# Reading the interface of a minibinder for a DUF1795 protein

The starting design is a 67-residue minibinder with two helices joined by a loop. Its first helix lies against the target, a DUF1795 domain-containing protein from a Planctomycetaceae bacterium.

Target sequence: MSQPPQYENAGIRFRYPENWRIVEEPADGLSETVFAQSPGSGFWMLQHFPAQQEANDLTENLLQTLRSEYGEIEVEESQQTVLDVDLTGHDLHFFCMDMVVVARTRHFSLGNRCCLLLCQAEDREFSDLELVFDAITTSLISETQDLS

Starting binder: SAEEILREIRKKASAYLALKVRYMFIESNPGRMSPEAREERLEELEEEMDELEEEMEYLMRKYAEAQ

Co-folded model of the target and the binder:
């Protein structure tokens, strides 16, 4: 089996499934955003920027934006620890166009960077993709630490 | 078939949600974009989202008819 493809840019590195597609927003020297999109409804998104920037609760800001757009959102405070990095944020359920969307938001520090992570998919797909999202996130943390 | 229609709806909803996240990010965090470039990017995303919305509305009606 070949290794999954690797993304590397701006001091971060992660692996993703070969049938997923990478989409980048243009870099502005302050923050960078990258998406790994599955062929279905799911995607994994990372935004990262220098840790010396004032880091408000980025997951709370995203939650408020989603509430203004979609109304009632089922929200749970949530956290996970990956390779001794604490990822904190929310597990979310909401409706979009008569589909149940499941989202997981996390913020964390990785090296000298502040990170915002969003994993999202339609409910039926999210349970299938959860382990894939976790694998991508684990590779981000392990392989970016290796760069240092 | 209804199953095929539902699969198409899911694919378009994925594209729509990805566009919406990109829109919200640019709207809140324009970075070094000039005001003109930011407005142009947001308009492009809005047009793509509108097109997907129309396509999904059509498919949802076809799905309901297939039930």
């Amino acid at each position: 089996m070949s290794q999954p493809p690797q993304y590397e840019n701006a001091g971060i590195r992660f692996r993703y499934p070969e049938n997923w597609r990478i989409v980048e927003e243009p870099a502005d020297g302050l923050s960078e955003t990258v998406f790994a999109q599955s062929p279905g409804s799911g995607f994994w998104m990372l935004q990262h920027f220098p840790a010396q920037q004032e880091a408000n609760d980025l997951t709370e800001n995203l939650l408020q934006t989603l509430r203004s757009e979609y109304g009632e959102i089922e929200v749970e405070e949530s956290q996970q620890t990956v390779l001794d990095v604490d990822l904190t944020g929310h597990d979310l359920h909401f409706f979009c166009m008569d589909m149940v969307v499941v989202a997981r938001t996390r913020h964390f520090s990785l090296g000298n960077r502040c990170c915002l992570l969003l994993c999202q998919a339609e409910d039926r797909e999210f349970s299938d993709l959860e382990l894939v999202f976790d694998a991508i996130t684990t590779s981000l943390i392990s392989e970016t630490q290796d760069l240092s | 078939s209804a199953e095929e229609i539902l699969r198409e709806i899911r694919k378009k909803a994925s594209a729509y949600l990805a566009l919406k996240v990109r829109y919200m990010f640019i709207e809140s965090n324009p970075g070094r974009m000039s005001p003109e470039a930011r407005e142009e990017r947001l308009e492009e995303l809005e047009e793509e989202m509108d097109e997907l919305e129309e396509e999904m509305e059509y498919l949802m009606r076809k799905y309901a008819e297939a039930q």

Along helix 1, binder L17 meets target Y70, C96 and V101, while binder A18, V21 and F25 face the target's strands. Binder K20 forms a salt bridge with target E69, and binder R22 and R41 pair with target E25. All structures and outcomes here are computed predictions, judged at the interface, rather than measurements.

Each design is compared with its parent, the best design up to that point.

## F25V

What happens when an aromatic residue on helix 1 shrinks to valine?

With F25V, predicted affinity is far higher, and this design becomes the parent. Phenylalanine lay against target T33 and Q47, whereas valine meets M45 and Q47. The binder shifts, bringing its K20 and M24 onto target Y70 and its I26 onto target E25, although its S14 loses a hydrogen bond. The smaller side chain probably lets the helix settle better against the strands.

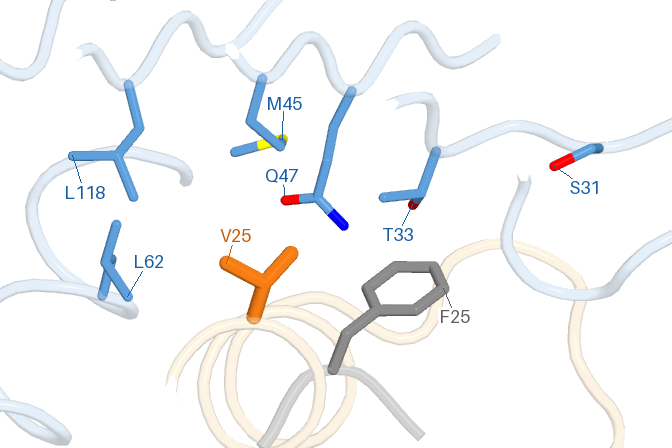
F25V near target T33, M45 and Q47, with the old side chain gray, the new one orange and target residues blue. Each close-up shows one of several predicted models, with close polar atoms joined by dashes; some don't hold up in repeat predictions, and the text doesn't count them.

## R10D and I26Y

How does helix 1 respond to a reversed charge and an added ring?

R10D with I26Y leaves predicted affinity about the same, so the parent stays. Aspartate removes a positive charge near target R124 but finds no lasting partner. Tyrosine keeps isoleucine's contact with target E25, adds a hydrogen bond to it and reaches target T33. These plausible gains bring no net benefit.

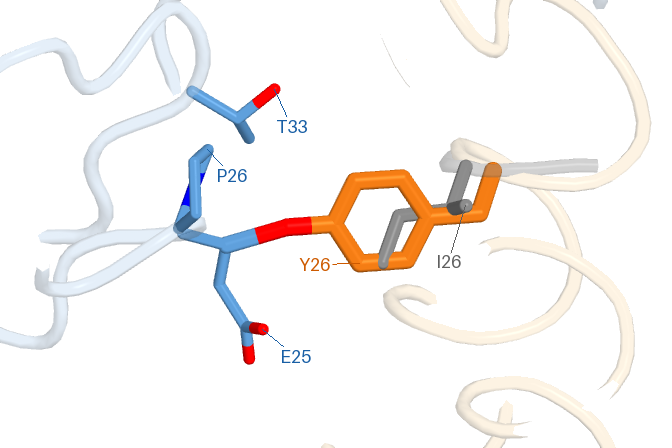
I26Y beside target E25, P26 and T33.

## G31N and L45K

What follows from replacing the loop's glycine and putting lysine on helix 2?

G31N with L45K is far less likely to bind, by the model, and is dropped. Lysine forms a salt bridge with target E25, which leucine only grazed, while asparagine loses glycine's faint contact with target E32 and F49. The binder moves, and helix 1 loses packing against target Y70 and E25. The loop may need glycine's flexibility, but either substitution could be responsible.

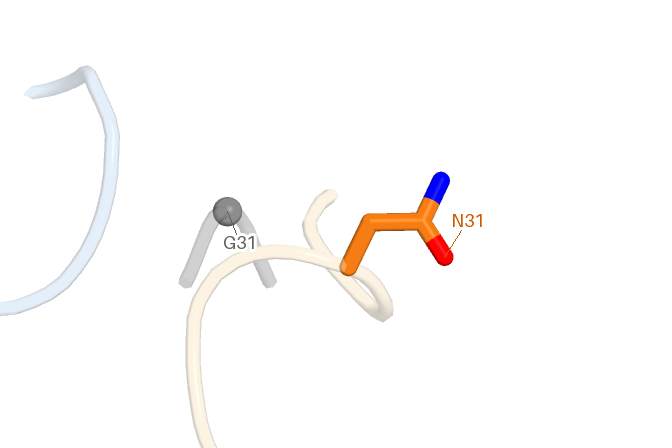
G31N, with the old binder overlaid on the new pose and no target residue near enough to draw.

## V21G and S28A

What does trimming two target-facing side chains on helix 1 do?

Predicted affinity is higher with V21G and S28A, and both are carried forward. Valine rested on target F43, which glycine hardly reaches. Alanine trades serine's hydrogen bond to target T65 for packing and still meets target N61 and L62. Binder Y16 gains target C96, while binder K20 and M24 leave target Y70. Less bulk may improve the fit, though neither substitution is tested alone.

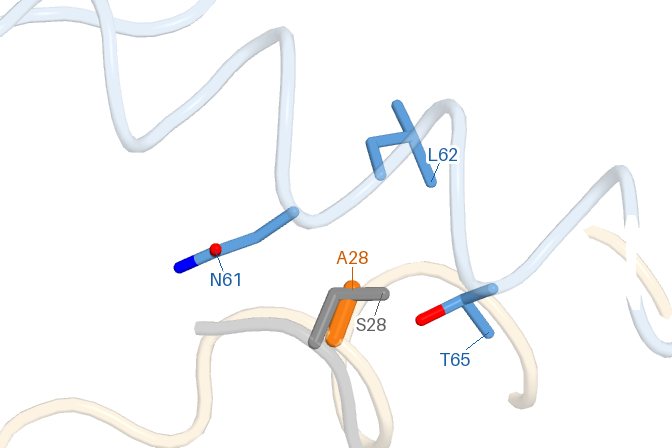
S28A against target N61, L62 and T65.

## K20R and N29K

How do arginine on helix 1 and lysine at the start of the loop fare?

K20R with N29K has far lower predicted affinity, and the parent stands. Arginine preserves the salt bridge to target E69 and adds contact with Y70. Binder N29 had hydrogen bonds to target Q47, N61 and the L58 backbone, and lysine exchanges these for a salt bridge to target D28. Losing that compact polar network is the likelier cause.

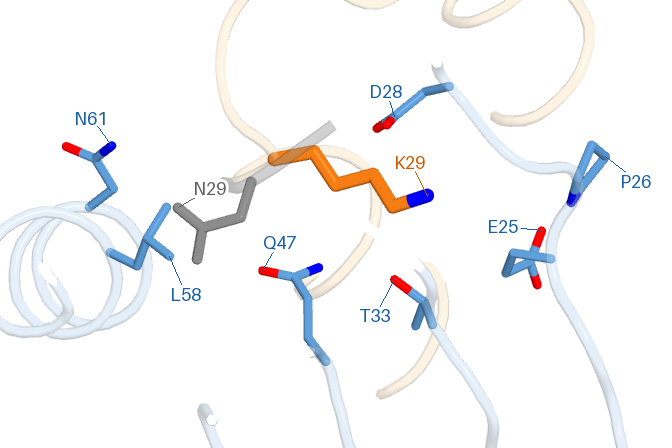
N29K among target D28, Q47, L58 and N61.

## K20Y and R32N

What if two positive residues, on helix 1 and the loop, become neutral?

By the model, K20Y with R32N is less likely to bind, so neither is kept. Tyrosine leaves target E69 for Y70. Asparagine retains the backbone hydrogen bond and packing with target E32. Both positions lose their salt bridges, which may matter in combination, but their separate costs are unclear.

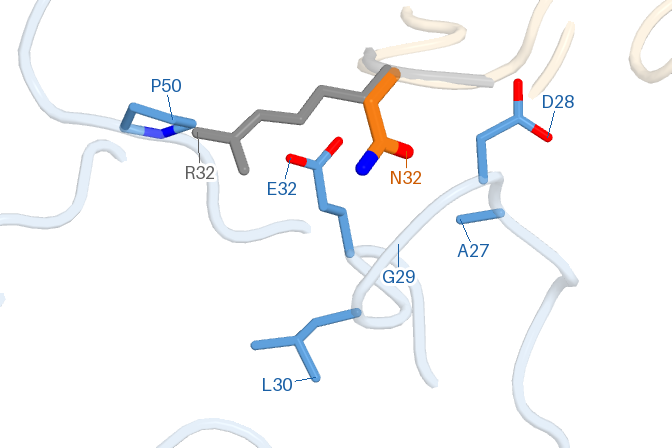
R32N near target D28, E32 and P50.

## M33W

What does a large aromatic side chain do in the loop?

M33W makes little difference to predicted affinity and is not retained. Methionine only brushed target P26, while tryptophan lies on P26 and A27. Binder R32 meanwhile loses its salt bridge to target E32, so gains and losses may cancel.

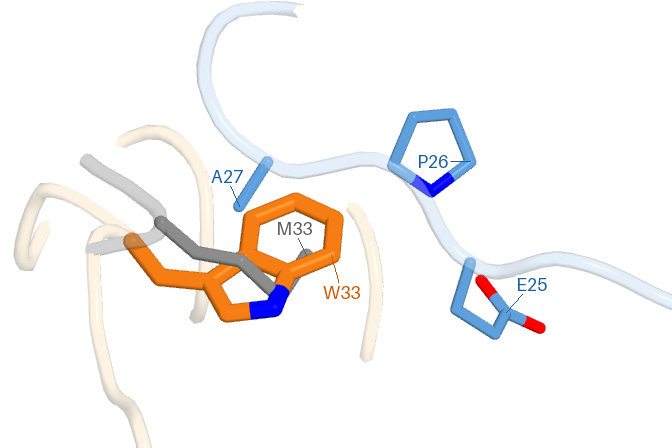
M33W beside target E25, P26 and A27.

## P30A and R32K

What comes of removing the loop's proline and exchanging its arginine for lysine?

Predicted affinity is lower for P30A with R32K, and the parent remains. Alanine loses proline's marginal contact with target E32. Lysine, despite keeping the charge, leaves E32 for target S31 and F49. Binder N29 also loses hydrogen bonds to target Q47, L58 and N61, suggesting that loop substitutions can do harm through a neighbour.

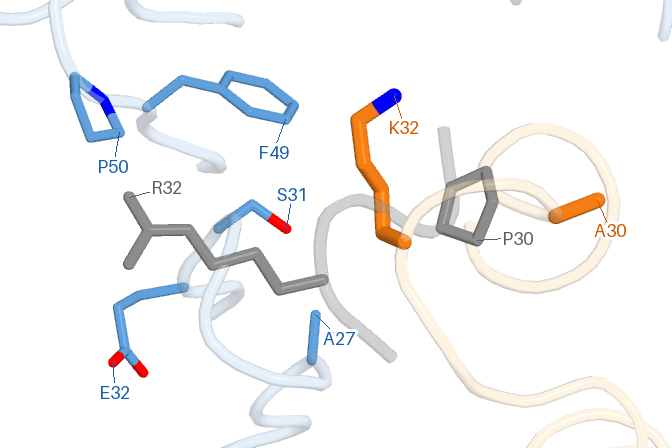
R32K and P30A near target S31, E32 and F49.

## S14H and I26R

How do larger polar side chains at two sites on helix 1 perform?

S14H with I26R is about as likely to bind as the parent, by the model, and is set aside. Histidine keeps serine's contact with target S41 and hydrogen-bonds to target E122. Arginine replaces packing on target E25 with a salt bridge to E32 and a hydrogen bond to the P26 backbone. Binder R22 and R32 lose some packing, perhaps offsetting these additions.

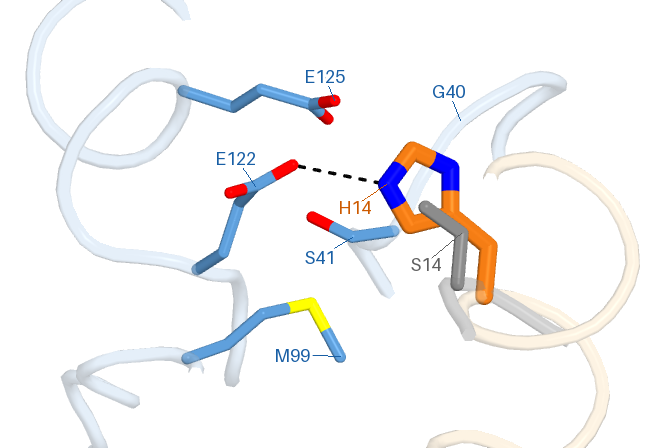
S14H near target G40, S41 and E122.

## K20M

What happens when methionine replaces a salt-bridging lysine on helix 1?

K20M leaves predicted affinity essentially unchanged, and the parent keeps lysine. Methionine gives up target E69 and lies against the target's aromatic Y70 and F94. The salt bridge appears replaceable, at least by a flexible hydrophobic side chain.

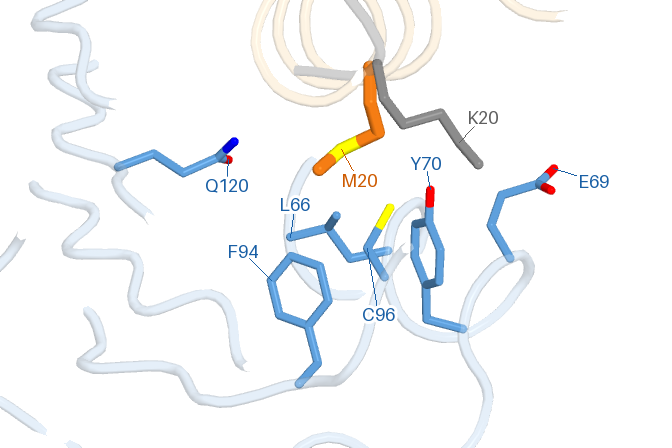
K20M among target E69, Y70 and F94.

## L17Y and P30I

What results from tyrosine on helix 1 and isoleucine in the loop?

L17Y with P30I gives far lower predicted affinity and is discarded. Leucine touched target C96, M99 and V101, whereas tyrosine loses V101 and meets M97. Isoleucine has no stable contact where proline skimmed target E32. Binder A13, Y16 and V25 all lose packing, so the ring may be too bulky for this hydrophobic patch, although the loop change could contribute.

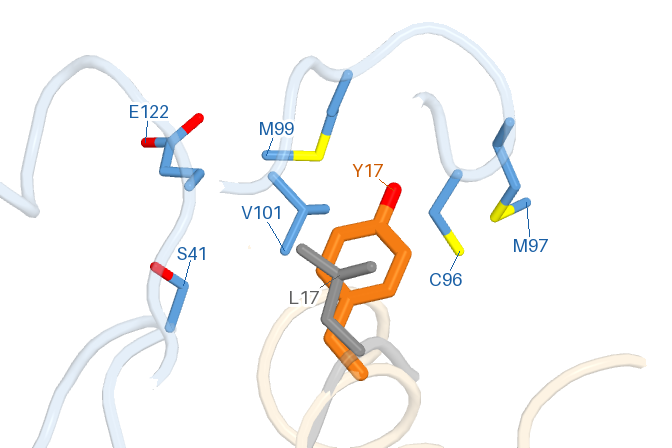
L17Y beside target C96, M97, M99 and V101.

## M24I and V25Q

How does helix 1 take a branched residue and a polar one side by side?

The model rates M24I with V25Q less likely to bind, leaving the parent in place. Isoleucine adds target Y70 to methionine's contacts with T65, L66 and E69. Glutamine keeps valine's partners, reaches target F35 and hydrogen-bonds to target Q47. Binder N29 loses a hydrogen bond to that same Q47, so the two amides may compete.

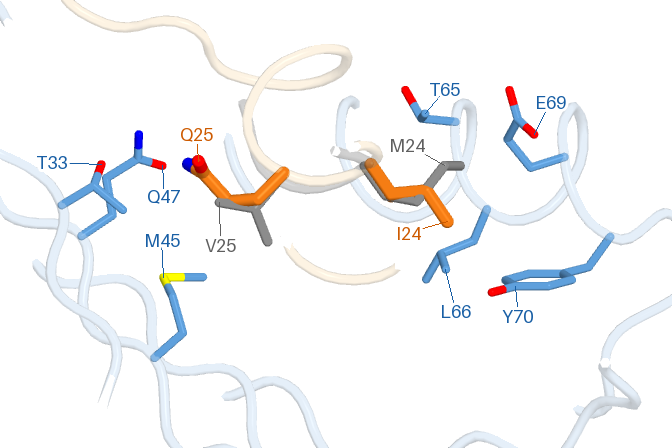
M24I and V25Q near target M45, Q47, T65 and Y70.

## R41Q

What is the effect of neutralizing an interface arginine on helix 2?

Predicted affinity holds roughly steady with R41Q, and the parent is unchanged. A hydrogen bond to target E25 replaces arginine's salt bridge and packing, suggesting that a neutral polar partner is enough here.

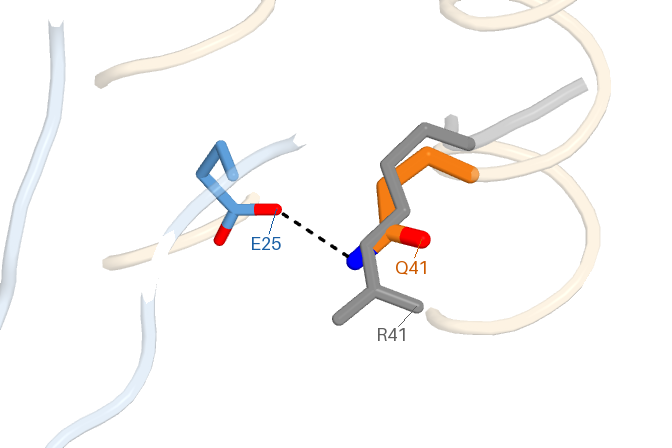
R41Q beside target E25.

## M24I and R32Y

What if isoleucine at binder position 24 comes with tyrosine in the loop?

M24I with R32Y has much the same predicted affinity and is not adopted. Isoleucine again adds target Y70. Tyrosine loses arginine's salt bridge to target E32 but keeps the backbone hydrogen bond and reaches target P50. That M24I is tolerated here points toward V25Q as the earlier liability, without proving it.

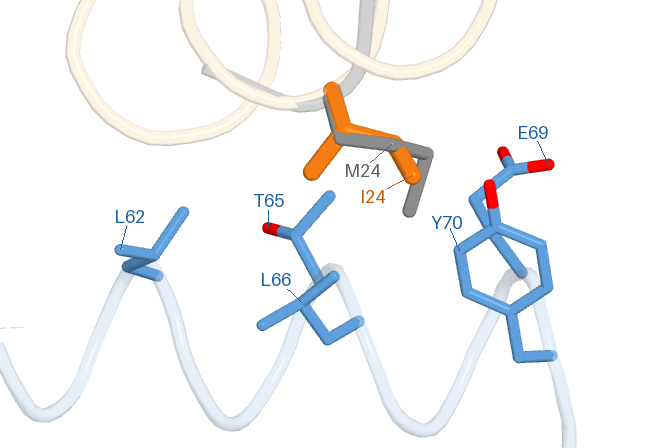
M24I against target T65, L66, E69 and Y70.

## P30K and R32I

How does the loop respond when its positive charge moves?

By the model, P30K with R32I is about as likely to bind, so the parent stays. Lysine finds no steady partner in place of proline's light touch on target E32. Isoleucine leaves E32 for target Q47 and L58, and binder N29 loses its backbone hydrogen bond to Q47. The contacts do not clearly explain why this pair is tolerated when P30A with R32K is not.

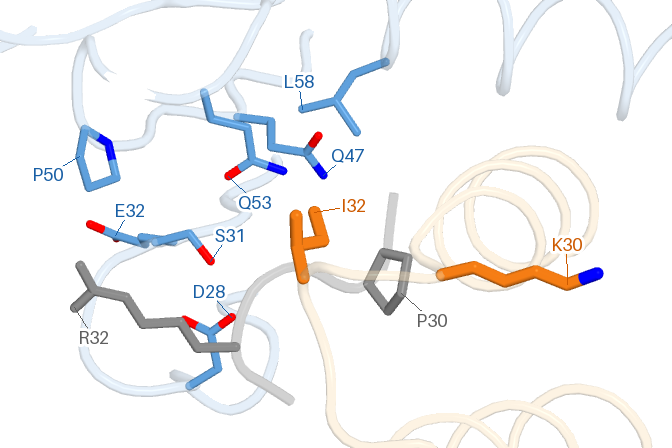
R32I and P30K near target E32, Q47 and L58.

## L17I and A18V

What do adjacent beta-branched residues do in the middle of helix 1?

L17I with A18V is more likely to bind, by the model, and becomes the parent. Isoleucine keeps leucine's contacts with target C96, M99 and V101. Alanine scarcely reached target Q37 and F43, while valine rests on both and on S41. Binder A13 loses target M99. Filling space at position 18 plausibly helps, though the gain belongs to the pair.

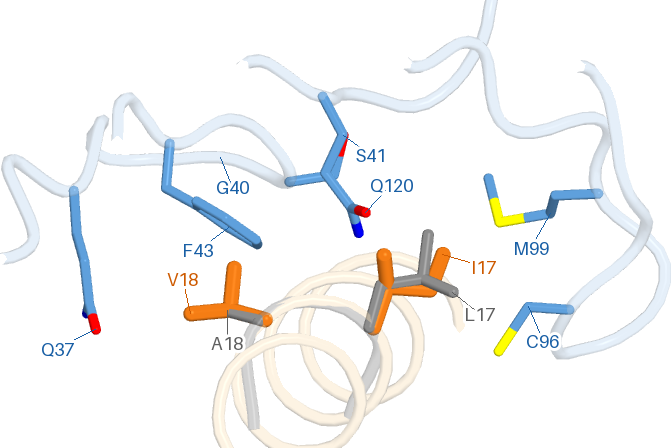
L17I and A18V among target Q37, S41, F43, C96 and M99.

## M33L

What changes when leucine replaces the loop's methionine?

With M33L, predicted affinity is about level, and the parent is retained. Leucine firms up a faint contact with target P26. As with tryptophan, extra packing here seems to count for little.

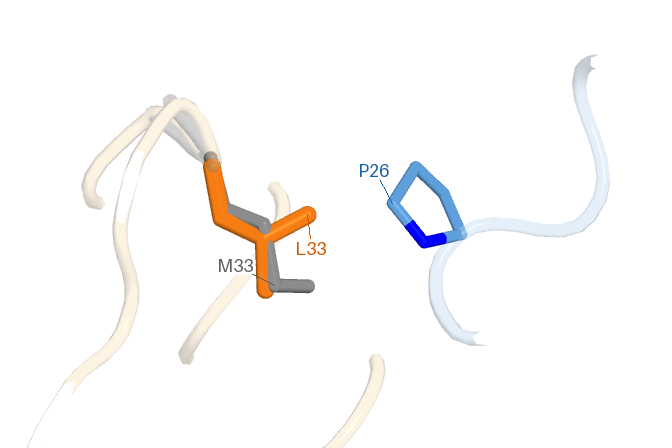
M33L beside target P26.

## Y16P and I17L

What happens when proline enters helix 1 and its neighbour returns to leucine?

Y16P with I17L lowers predicted affinity, and neither is kept. Leucine meets the same target residues as isoleucine. Proline keeps tyrosine's contact with target M97 but loses C96, and binder M56 also leaves M97. Proline lacks the backbone NH that a helix uses and may distort it, though the reversion could share the cost.

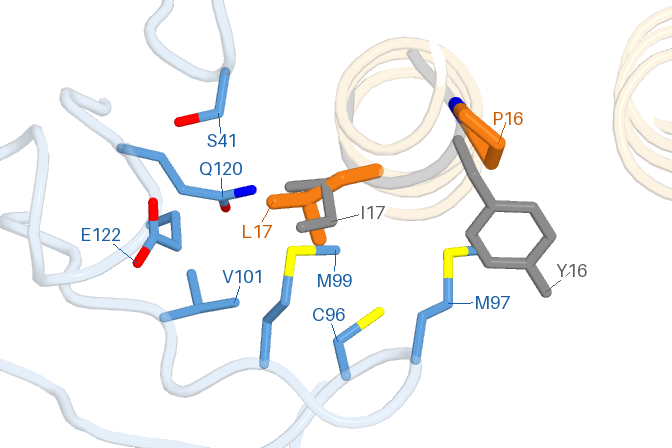
I17L and Y16P near target C96, M97, M99 and V101.

## What the target wants

The best design overall carries L17I, A18V, V21G, F25V and S28A. Its predicted affinity is far higher than the starting design's, and its interface is modelled with confidence.

Final binder: SAEEILREIRKKASAYIVLKGRYMVIEANPGRMSPEAREERLEELEEEMDELEEEMEYLMRKYAEAQ

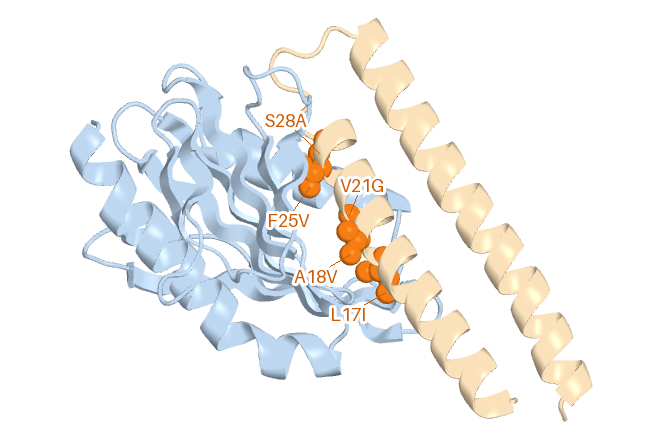
The final complex, with the target pale blue, the binder pale orange and side chains that differ from the start as orange spheres.

The predictions favor a first helix that presents compact, nonpolar side chains. Binder I17 suits the hydrophobic patch of target C96, M99 and V101, with binder Y16 alongside on target C96 and M97. Valine is favored at binder position 18, against target Q37 and F43, and most clearly at 25, against target F35, M45 and Q47. Glycine at binder 21 and alanine at 28 are favored as a pair.

In the loop, the predictions favor keeping binder N29, with its hydrogen bonds to target Q47, L58 and N61, and possibly binder G31. Salt bridges join binder K20 to target E69, binder R22 and R41 to target E25, and binder R32 to target E32, but positions 20, 32 and 41 each tolerate a neutral residue in some design.

The predictions argue against phenylalanine at binder position 25. Less certainly, since each comes with another substitution, they disfavor glutamine at 25, tyrosine at 17, proline at 16 and lysine at 29. Extra contacts from positions 14, 26 and 33 bring no predicted gain, so the fit of helix 1 appears to matter most.